A tryptophan on a loop near the N-terminus marks one end of an otherwise mostly helical site on DNA gyrase subunit A from Tsukamurella. The sequence used here may represent a single domain, and the binder is a 117-residue nanobody.

Target sequence: MTGRDPWITLEQQRARRDILVAIAEAMDHHRDVLEIMFAADDIDGAVAELQARYGWTAHQAAAVTDLQWRRLPRVERERITTALGDLTAEIARVEAEQHNLREL

Starting nanobody: QVQLQESGGGLVQAGGSLRLSCKASGIDFDYTFGTWYRQAPGKERELVALIFSQRVTTTVDSVKGRFTISRDNVQNTVYLEMNNLKPEDTAVYYCNAWDILYGKDYWGQGTQVTVSS

In silico complex, binder last:
Amino acid sequence: MTGRDPWITLEQQRARRDILVAIAEAMDHHRDVLEIMFAADDIDGAVAELQARYGWTAHQAAAVTDLQWRRLPRVERERITTALGDLTAEIARVEAEQHNLREL
Amino acid sequence: QVQLQESGGGLVQAGGSLRLSCKASGIDFDYTFGTWYRQAPGKERELVALIFSQRVTTTVDSVKGRFTISRDNVQNTVYLEMNNLKPEDTAVYYCNAWDILYGKDYWGQGTQVTVSS
């Protein structure tokens, strides 16, 4: 009745969420992200600039640089933002459950 | 229907190497997180490594530098290269795939890895 997979840790769920957050932010700022990519000399430079501009971790910035162009049409973007919303809600439910158990 | 099948386990002496494979059907690897977990006797399953893309991978500290996760999206396969194996690496290794589209985890049935001293 917990509504979560007992084999997947909350830490892993948070790691998944962090990647999807950066991807969703990149899609919202796609023109700036593309400008950074074209201005960079190589992938390492693009990652560093994305980190500096957006405050992303190295993994988040790398995930943005690995985002396939096929994910950018509206339906594909909506799949990612829906998955992020669902994941965020699941994390919140698990955190609330853990908090309630600690108060009992 | 989604199916994950692990292979490549077996018995190996300490210091040896194995490569685990996890072949998937019914899932689009372009939209998945791949993960290896393991479960030693009497213990909970624990994360070993995850992959979002070839450049976005994580391994836990206990296997860092010894294990490498990778993927081949043409063959719909996730790999775990295990080097310098130790007796404490003995466990059943499970492949997990998280399908972004449905937000659902899928599991293989596991492959046994046994490391003798």

All structures and outcomes here are computed predictions, not measurements, and real binding may differ. Numbering is sequential along each chain and follows no antibody scheme. Each mutant is compared with the template, the best design so far, beginning with the starting nanobody.

## Mutant 1: positions 31 and 57

Tyr31Arg + Thr57Tyr underperforms in silico. Binder Tyr31 rests against target Arg71, and arginine keeps that contact but brings positive charge close to target Arg70 and Arg71, a likely source of repulsion. Binder Tyr57 reaches target Ile19 and His59, while its neighbour Val56 loses target Ala62 and Ala63.

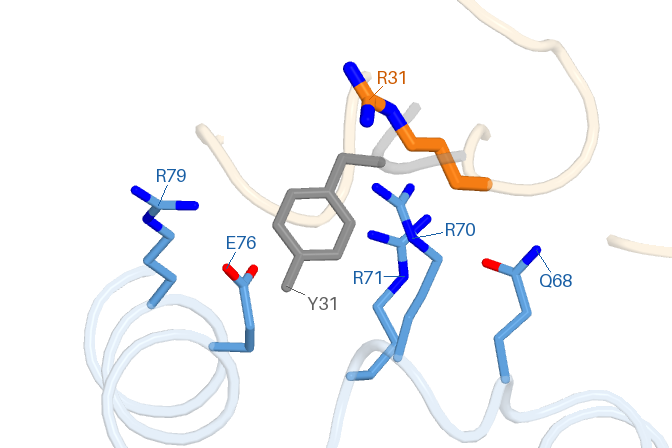
Tyr31Arg near target Arg70 and Arg71, with the old side chain gray, the new one orange and target residues blue. Dashes in these pictures mark polar contacts in a single prediction; the description keeps to bonds found in a majority of the models.

## Mutant 2: positions 31 and 52

With Tyr31Gln + Phe52Ser, predicted affinity falls sharply. The mutant cannot be placed reliably, so its contacts are unknown. In the template, Phe52 covers target Ile19, Ile23 and Ala63, a nonpolar patch that a small polar serine probably suits poorly, though Gln31 may also contribute.

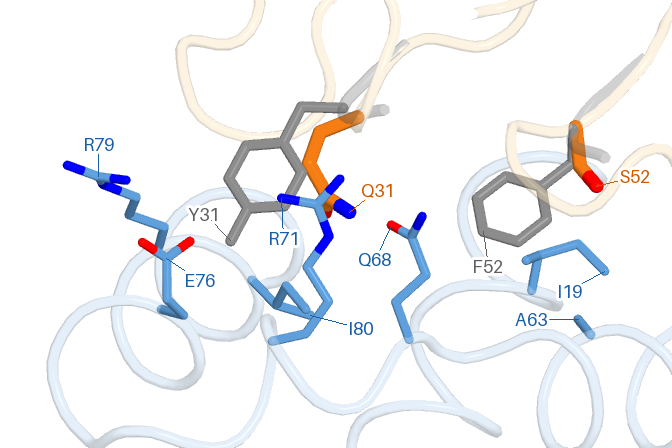
Tyr31Gln + Phe52Ser laid onto the template's pose, with target Ile19, Ala63 and Arg71.

## Mutant 3: positions 52 and 55

Phe52Val + Arg55Ser lowers predicted affinity. Valine only grazes target Ala63, and serine gives up the arginine's contacts with target Ile43, Thr65 and Asp66. Both replacements seem too short to reach the surfaces that CDR2 covers in the template.

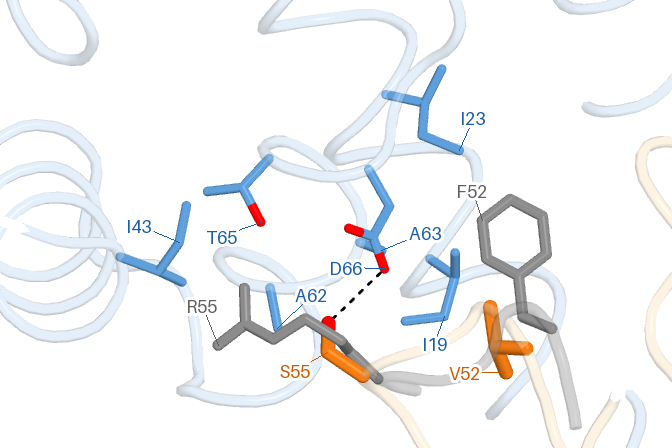
Phe52Val + Arg55Ser with target Ile19, Ile23, Ile43, Ala63 and Asp66.

## Mutant 4: positions 53 and 55

Ser53His + Arg55Ile underperforms the template in silico. Histidine stays against target Asp66 without serine's hydrogen bond, and isoleucine only brushes target Ala62. The pose shifts and binder Phe52 leaves target Ile19, so the cost may extend beyond the mutated positions.

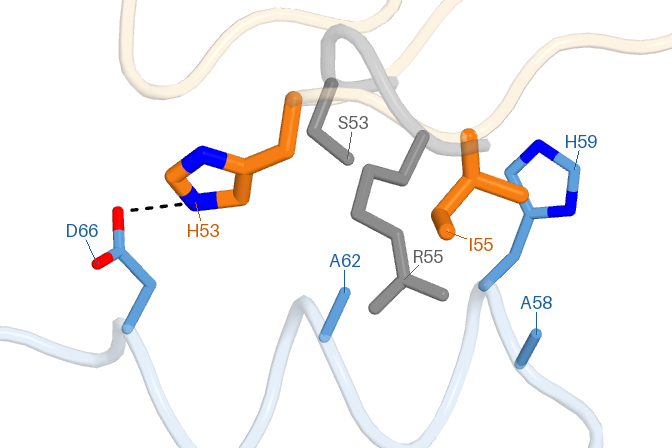
Ser53His + Arg55Ile near target Ala62 and Asp66, with the old binder laid onto the new pose.

## Mutant 5: positions 33 and 105

For Phe33Trp + Asp105Phe, predicted affinity falls. Phenylalanine removes a like-charge pairing with target Asp5, but also the salt bridge to target Arg16. The bulkier Trp33 trades target Ile19 for Ala15, and in the shifted pose binder Phe52 loses Ile19 too.

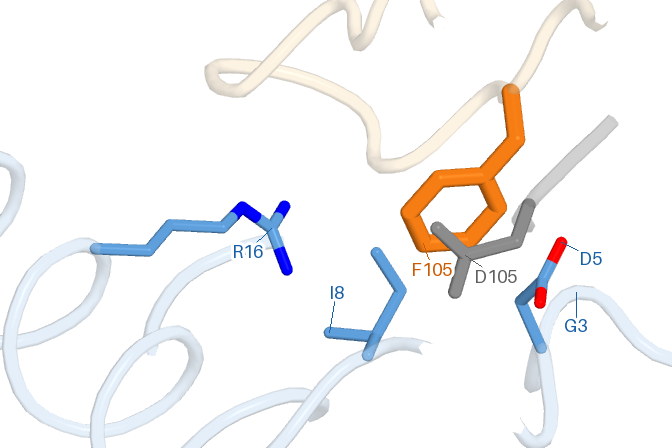
Asp105Phe among target Gly3, Asp5, Ile8 and Arg16.

## Mutant 6: positions 53 and 56

Ser53Glu + Val56Ile underperforms in silico. Isoleucine keeps valine's contacts with target Ala62 and Ala63. Glutamate loses the hydrogen bond to target Asp66 and sets one acid beside another, making it the likelier cause.

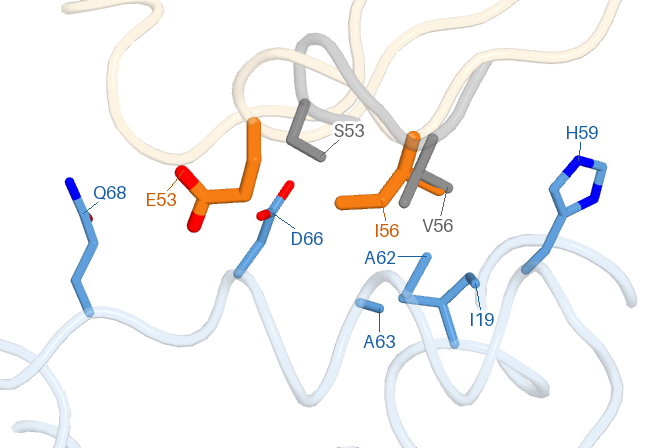
Ser53Glu + Val56Ile beside target Ala62, Ala63 and Asp66.

## Mutant 7: positions 53 and 55

Ser53Asp + Arg55Tyr brings a steep fall in predicted affinity. No dependable pose emerges. Aspartate would plausibly repel target Asp66, while losing the binder's arginine removes a positive charge from the same acidic area.

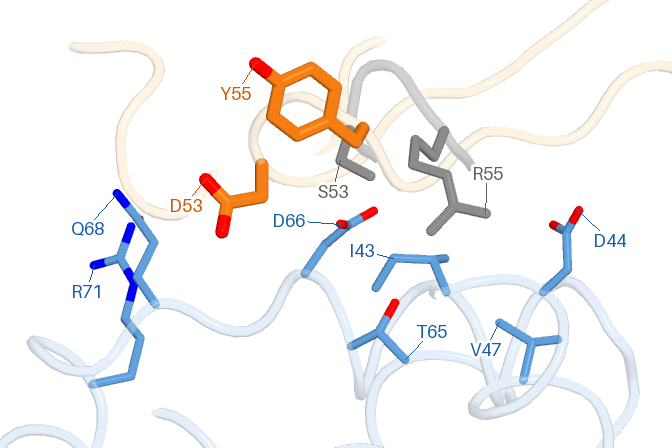
Ser53Asp + Arg55Tyr with target Ile43, Asp44, Thr65 and Asp66.

## Mutant 8: positions 28 and 50

Asp28His + Leu50Glu leaves predicted affinity about level. Both positions are peripheral: histidine drops a faint contact with target Arg70, and glutamate just reaches target His59. Elsewhere, gains by binder Tyr31 may offset losses by binder Phe33, Phe52 and Val56. The template stays.

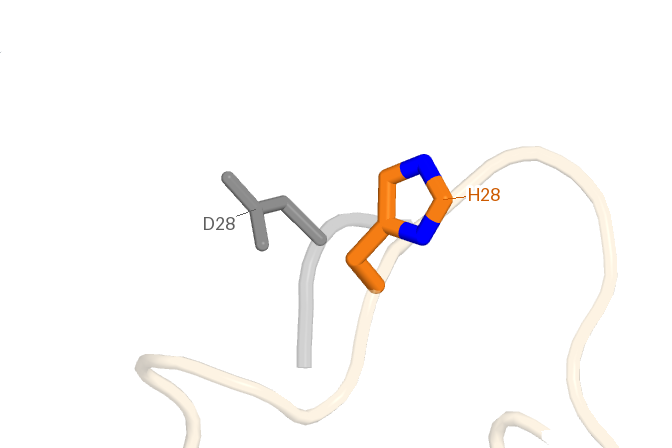
Asp28His, with the old binder laid onto the new pose and no target residue close enough to draw.

## Mutant 9: positions 30 and 31

Asp30Tyr + Tyr31Asn roughly matches the template in silico and is not kept. Salt bridges to target Arg70 and Arg71 disappear, but Tyr30 lies against target Gln68 and Asn31 hydrogen-bonds to target Arg71. Neutral polar contacts can apparently compensate here.

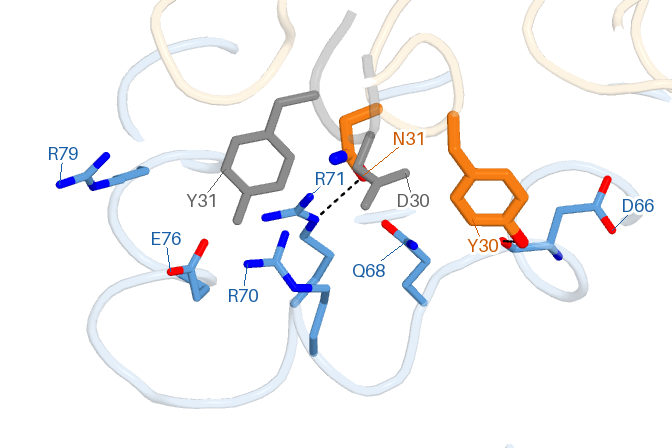
Asp30Tyr + Tyr31Asn near target Gln68, Arg70 and Arg71.

## Mutant 10: positions 28 and 31

Asp28Glu + Tyr31Leu outperforms the template in silico. Where aspartate hardly reaches target Arg70, glutamate, one carbon longer, forms salt bridges with both Arg70 and Arg71. Leucine retains target Arg71 and adds nonpolar contact with target Ile80. Either change could account for the gain, and both enter the template.

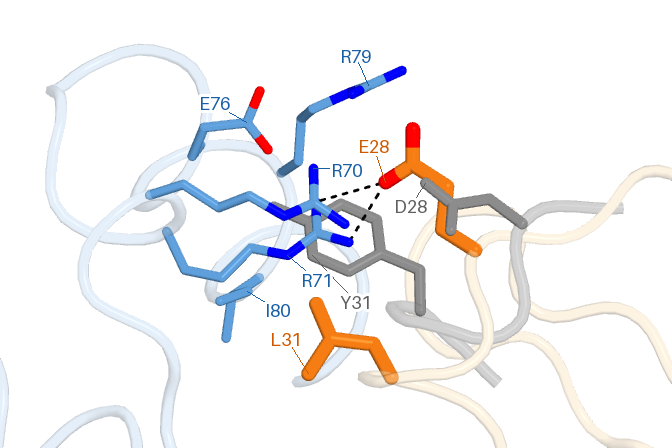
Asp28Glu + Tyr31Leu with target Arg70, Arg71 and Ile80.

## Mutant 11: positions 33 and 58

With Phe33His + Thr58Ala, predicted affinity falls a long way. The smaller, more polar histidine keeps target Ile19 but loses Arg16, and alanine drops a marginal contact with target His59. Binder Thr35 also loses its hydrogen bond to target Gln12. These changes only partly explain so large a fall.

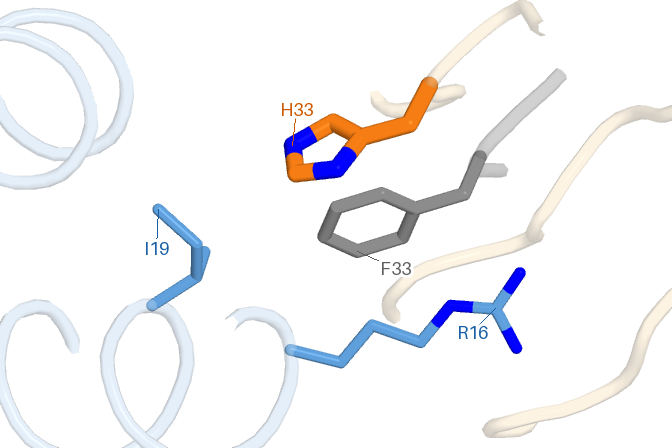
Phe33His beside target Arg16 and Ile19.

## Mutant 12: positions 33 and 52

Phe33Tyr + Phe52Tyr makes little difference to predicted affinity, and the template stands. Both rings still meet target Ile19, although Tyr33 loses target Arg16 and Tyr52 exchanges target Ile23 and Ala63 for His59. Keeping six-membered aromatic rings may be enough, even with binder Ser53 detached from target Asp66.

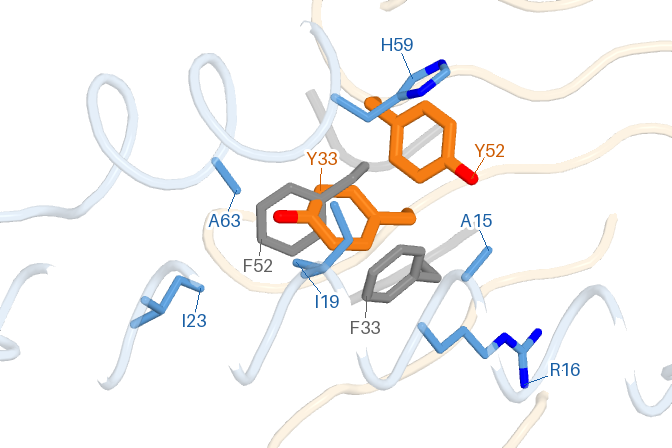
Phe33Tyr + Phe52Tyr around target Arg16, Ile19, His59 and Ala63.

## Mutant 13: positions 30 and 35

Asp30Ala + Thr35Ser performs on a par with the template in silico and is not adopted. Alanine forfeits the salt bridges to target Arg70 and Arg71, but has backbone hydrogen bonds with target Gln68 and Arg71. Serine preserves the hydrogen bond to target Gln12. The binder's charge at position 30 again looks dispensable.

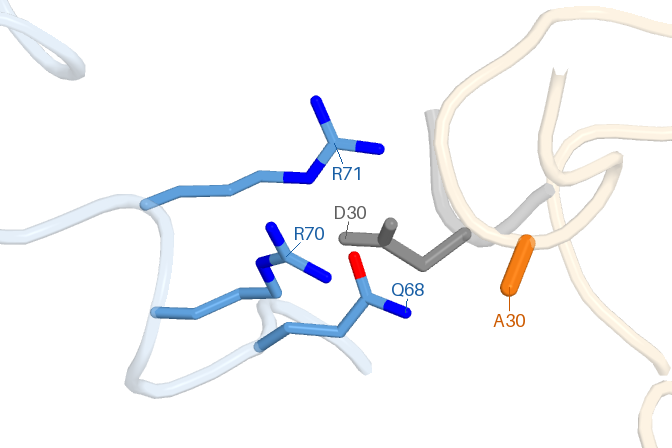
Asp30Ala next to target Gln68, Arg70 and Arg71.

## Mutant 14: positions 98 and 105

After Trp98Arg + Asp105Asn, predicted affinity holds about steady. Arginine replaces tryptophan's packing against target Arg16 and Leu87 with a hydrogen bond to target Gln12, and asparagine makes no lasting contact. New contacts from binder Phe52 and Ile100 in a shifted pose may compensate. Neither mutation is kept.

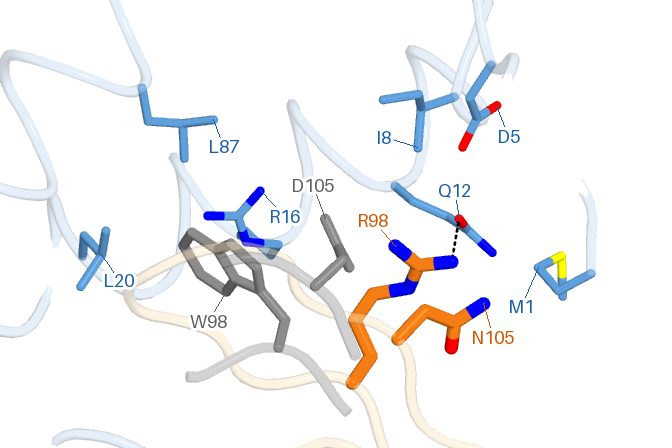
Trp98Arg + Asp105Asn with target Asp5, Gln12, Arg16 and Leu87.

## Mutant 15: positions 100 and 101

With Ile100Val + Leu101Phe, predicted affinity rises. Valine maintains the contact with target Leu20. Leucine meets only target Arg79, whereas phenylalanine spans target Arg71, Arg79 and Ile80. An aromatic face suits both arginine and aliphatic side chains, which may explain the gain. Both mutations join the template.

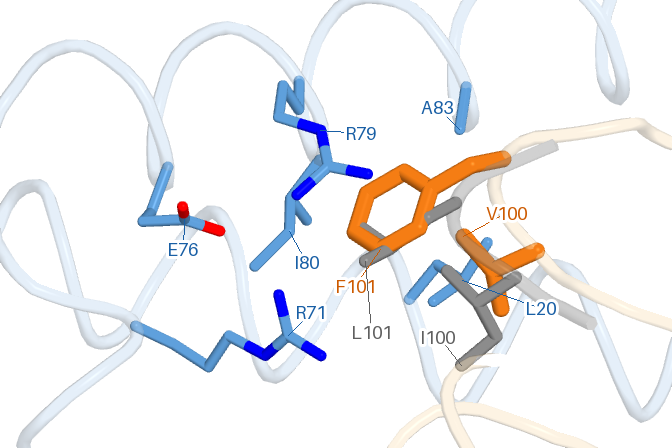
Ile100Val + Leu101Phe with target Leu20, Arg71, Arg79 and Ile80.

## Mutant 16: positions 58 and 100

Thr58Val + Val100Ala underperforms in silico. Both positions keep their partners, target His59 (faintly) and Leu20 respectively, so direct contacts explain little. Binder Phe101 loses target Ile80, however, suggesting that CDR3 sits less snugly.

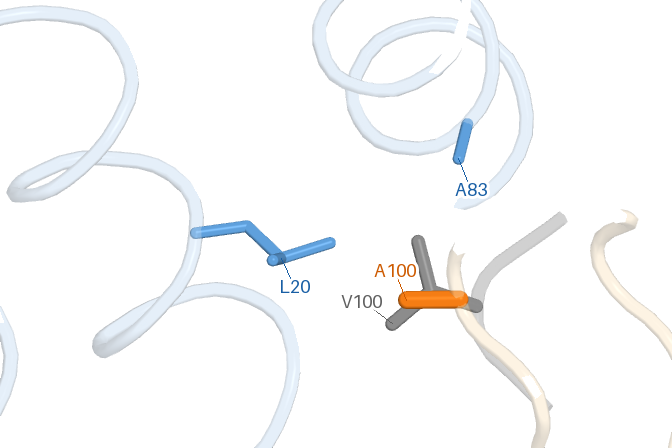
Val100Ala near target Leu20 and Ala83.

## Mutant 17: positions 28 and 101

Glu28Thr + Phe101Ala comes out about even in silico, leaving the template in place. Threonine swaps salt bridges for a hydrogen bond to target Arg71 and removes a charge near target Glu76. Alanine loses nearly all the ring's contacts, but binder Val100 picks up target Ile80. Neither replaced side chain appears essential.

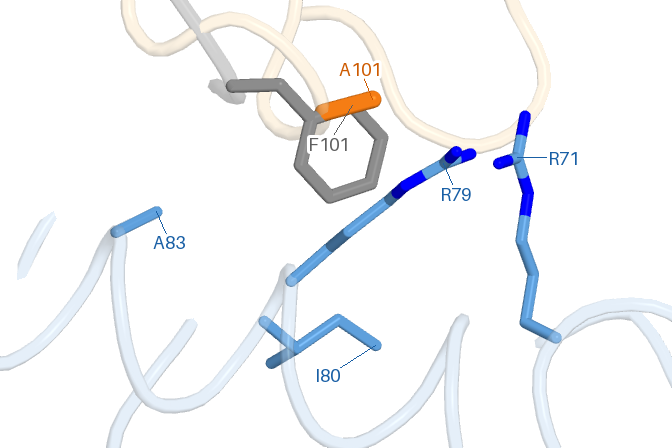
Phe101Ala with target Arg71, Arg79 and Ile80.

## Mutant 18: positions 52 and 101

Phe52Met + Phe101Met reduces predicted affinity. Met52 holds target Ile19 but loses Ile23 and Ala63, while Met101 loses target Arg71. Since alanine is tolerated at binder position 101 in the previous mutant, the missing ring at 52 is the more probable cause.

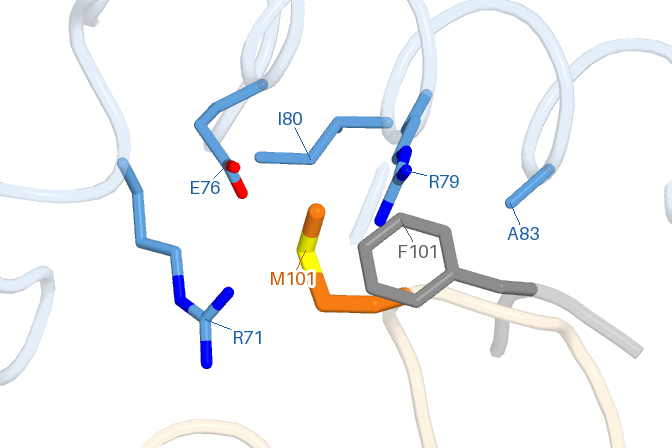
Phe101Met near target Arg71, Arg79 and Ile80.

## Mutant 19: positions 34 and 57

Gly34Leu + Thr57Pro outperforms the template in silico by a wide margin and replaces it. Neither new residue touches the target steadily, so direct contacts do not explain the gain. Position 57 loses its backbone hydrogen bond to target His59, and binder Thr58 now bonds to that histidine. Leucine may fill the nanobody's core and proline may stiffen CDR2, but their effects cannot be separated.

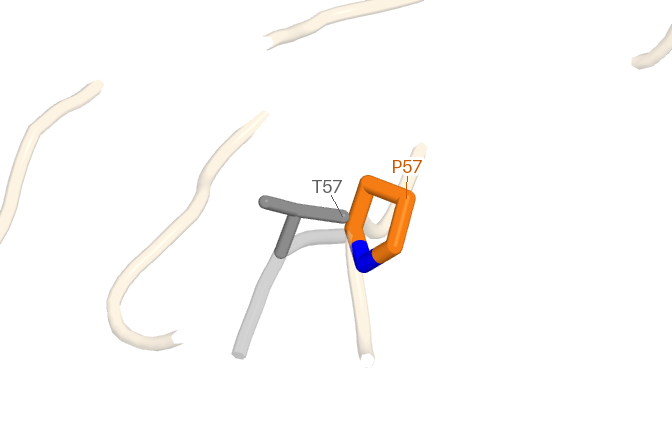
Thr57Pro, with no target residue near enough to draw.

## The resulting design

Mutant 19 is the best overall and far outperforms the start in silico. It carries Asp28Glu + Tyr31Leu + Gly34Leu + Thr57Pro + Ile100Val + Leu101Phe, and its interface is predicted with confidence.

Final nanobody: QVQLQESGGGLVQAGGSLRLSCKASGIEFDLTFLTWYRQAPGKERELVALIFSQRVPTTVDSVKGRFTISRDNVQNTVYLEMNNLKPEDTAVYYCNAWDVFYGKDYWGQGTQVTVSS

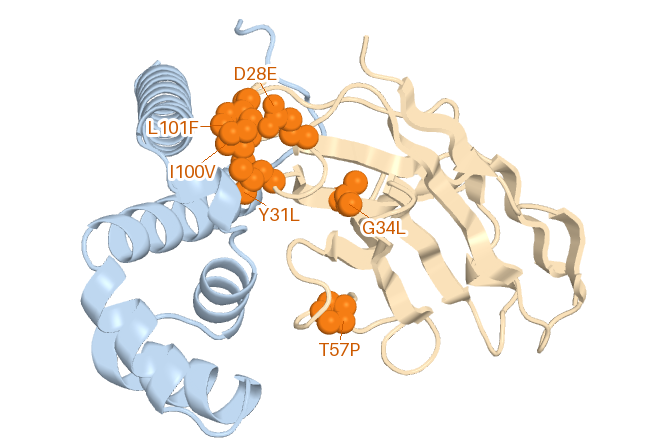
The final complex, with the target pale blue, the binder pale orange and side chains that differ from the start as orange spheres.

## What this target wants

Because mutations come in pairs, preferences at single positions are inferences. The predictions favor phenylalanine or tyrosine at binder positions 33 and 52, around target Ile19. On the acidic side, they favor the binder's small Ser53 beside target Asp66 and its long, positive Arg55 reaching target Ile43 and Asp44. Binder Tyr37, Arg45 and Trp107 hold the loop around target Trp7, though no mutant tests them.

Around target Arg71, Arg79 and Ile80, the favored binder combines an acid at 28, leucine at 31 and an aromatic ring at 101, with room for alternatives. Binder Trp98 and Asp105 engage target Arg16 but appear replaceable together, and binder Val100 covers target Leu20. The binder's Leu34 and Pro57 are favored as a pair, perhaps for shaping its loops.

The predictions argue against arginine at binder position 31, histidine or tryptophan at 33, nonaromatic residues at 52, and acids or histidine at 53. Mutants that replace Arg55 or Thr58, or shrink position 100 to alanine, also lose predicted affinity.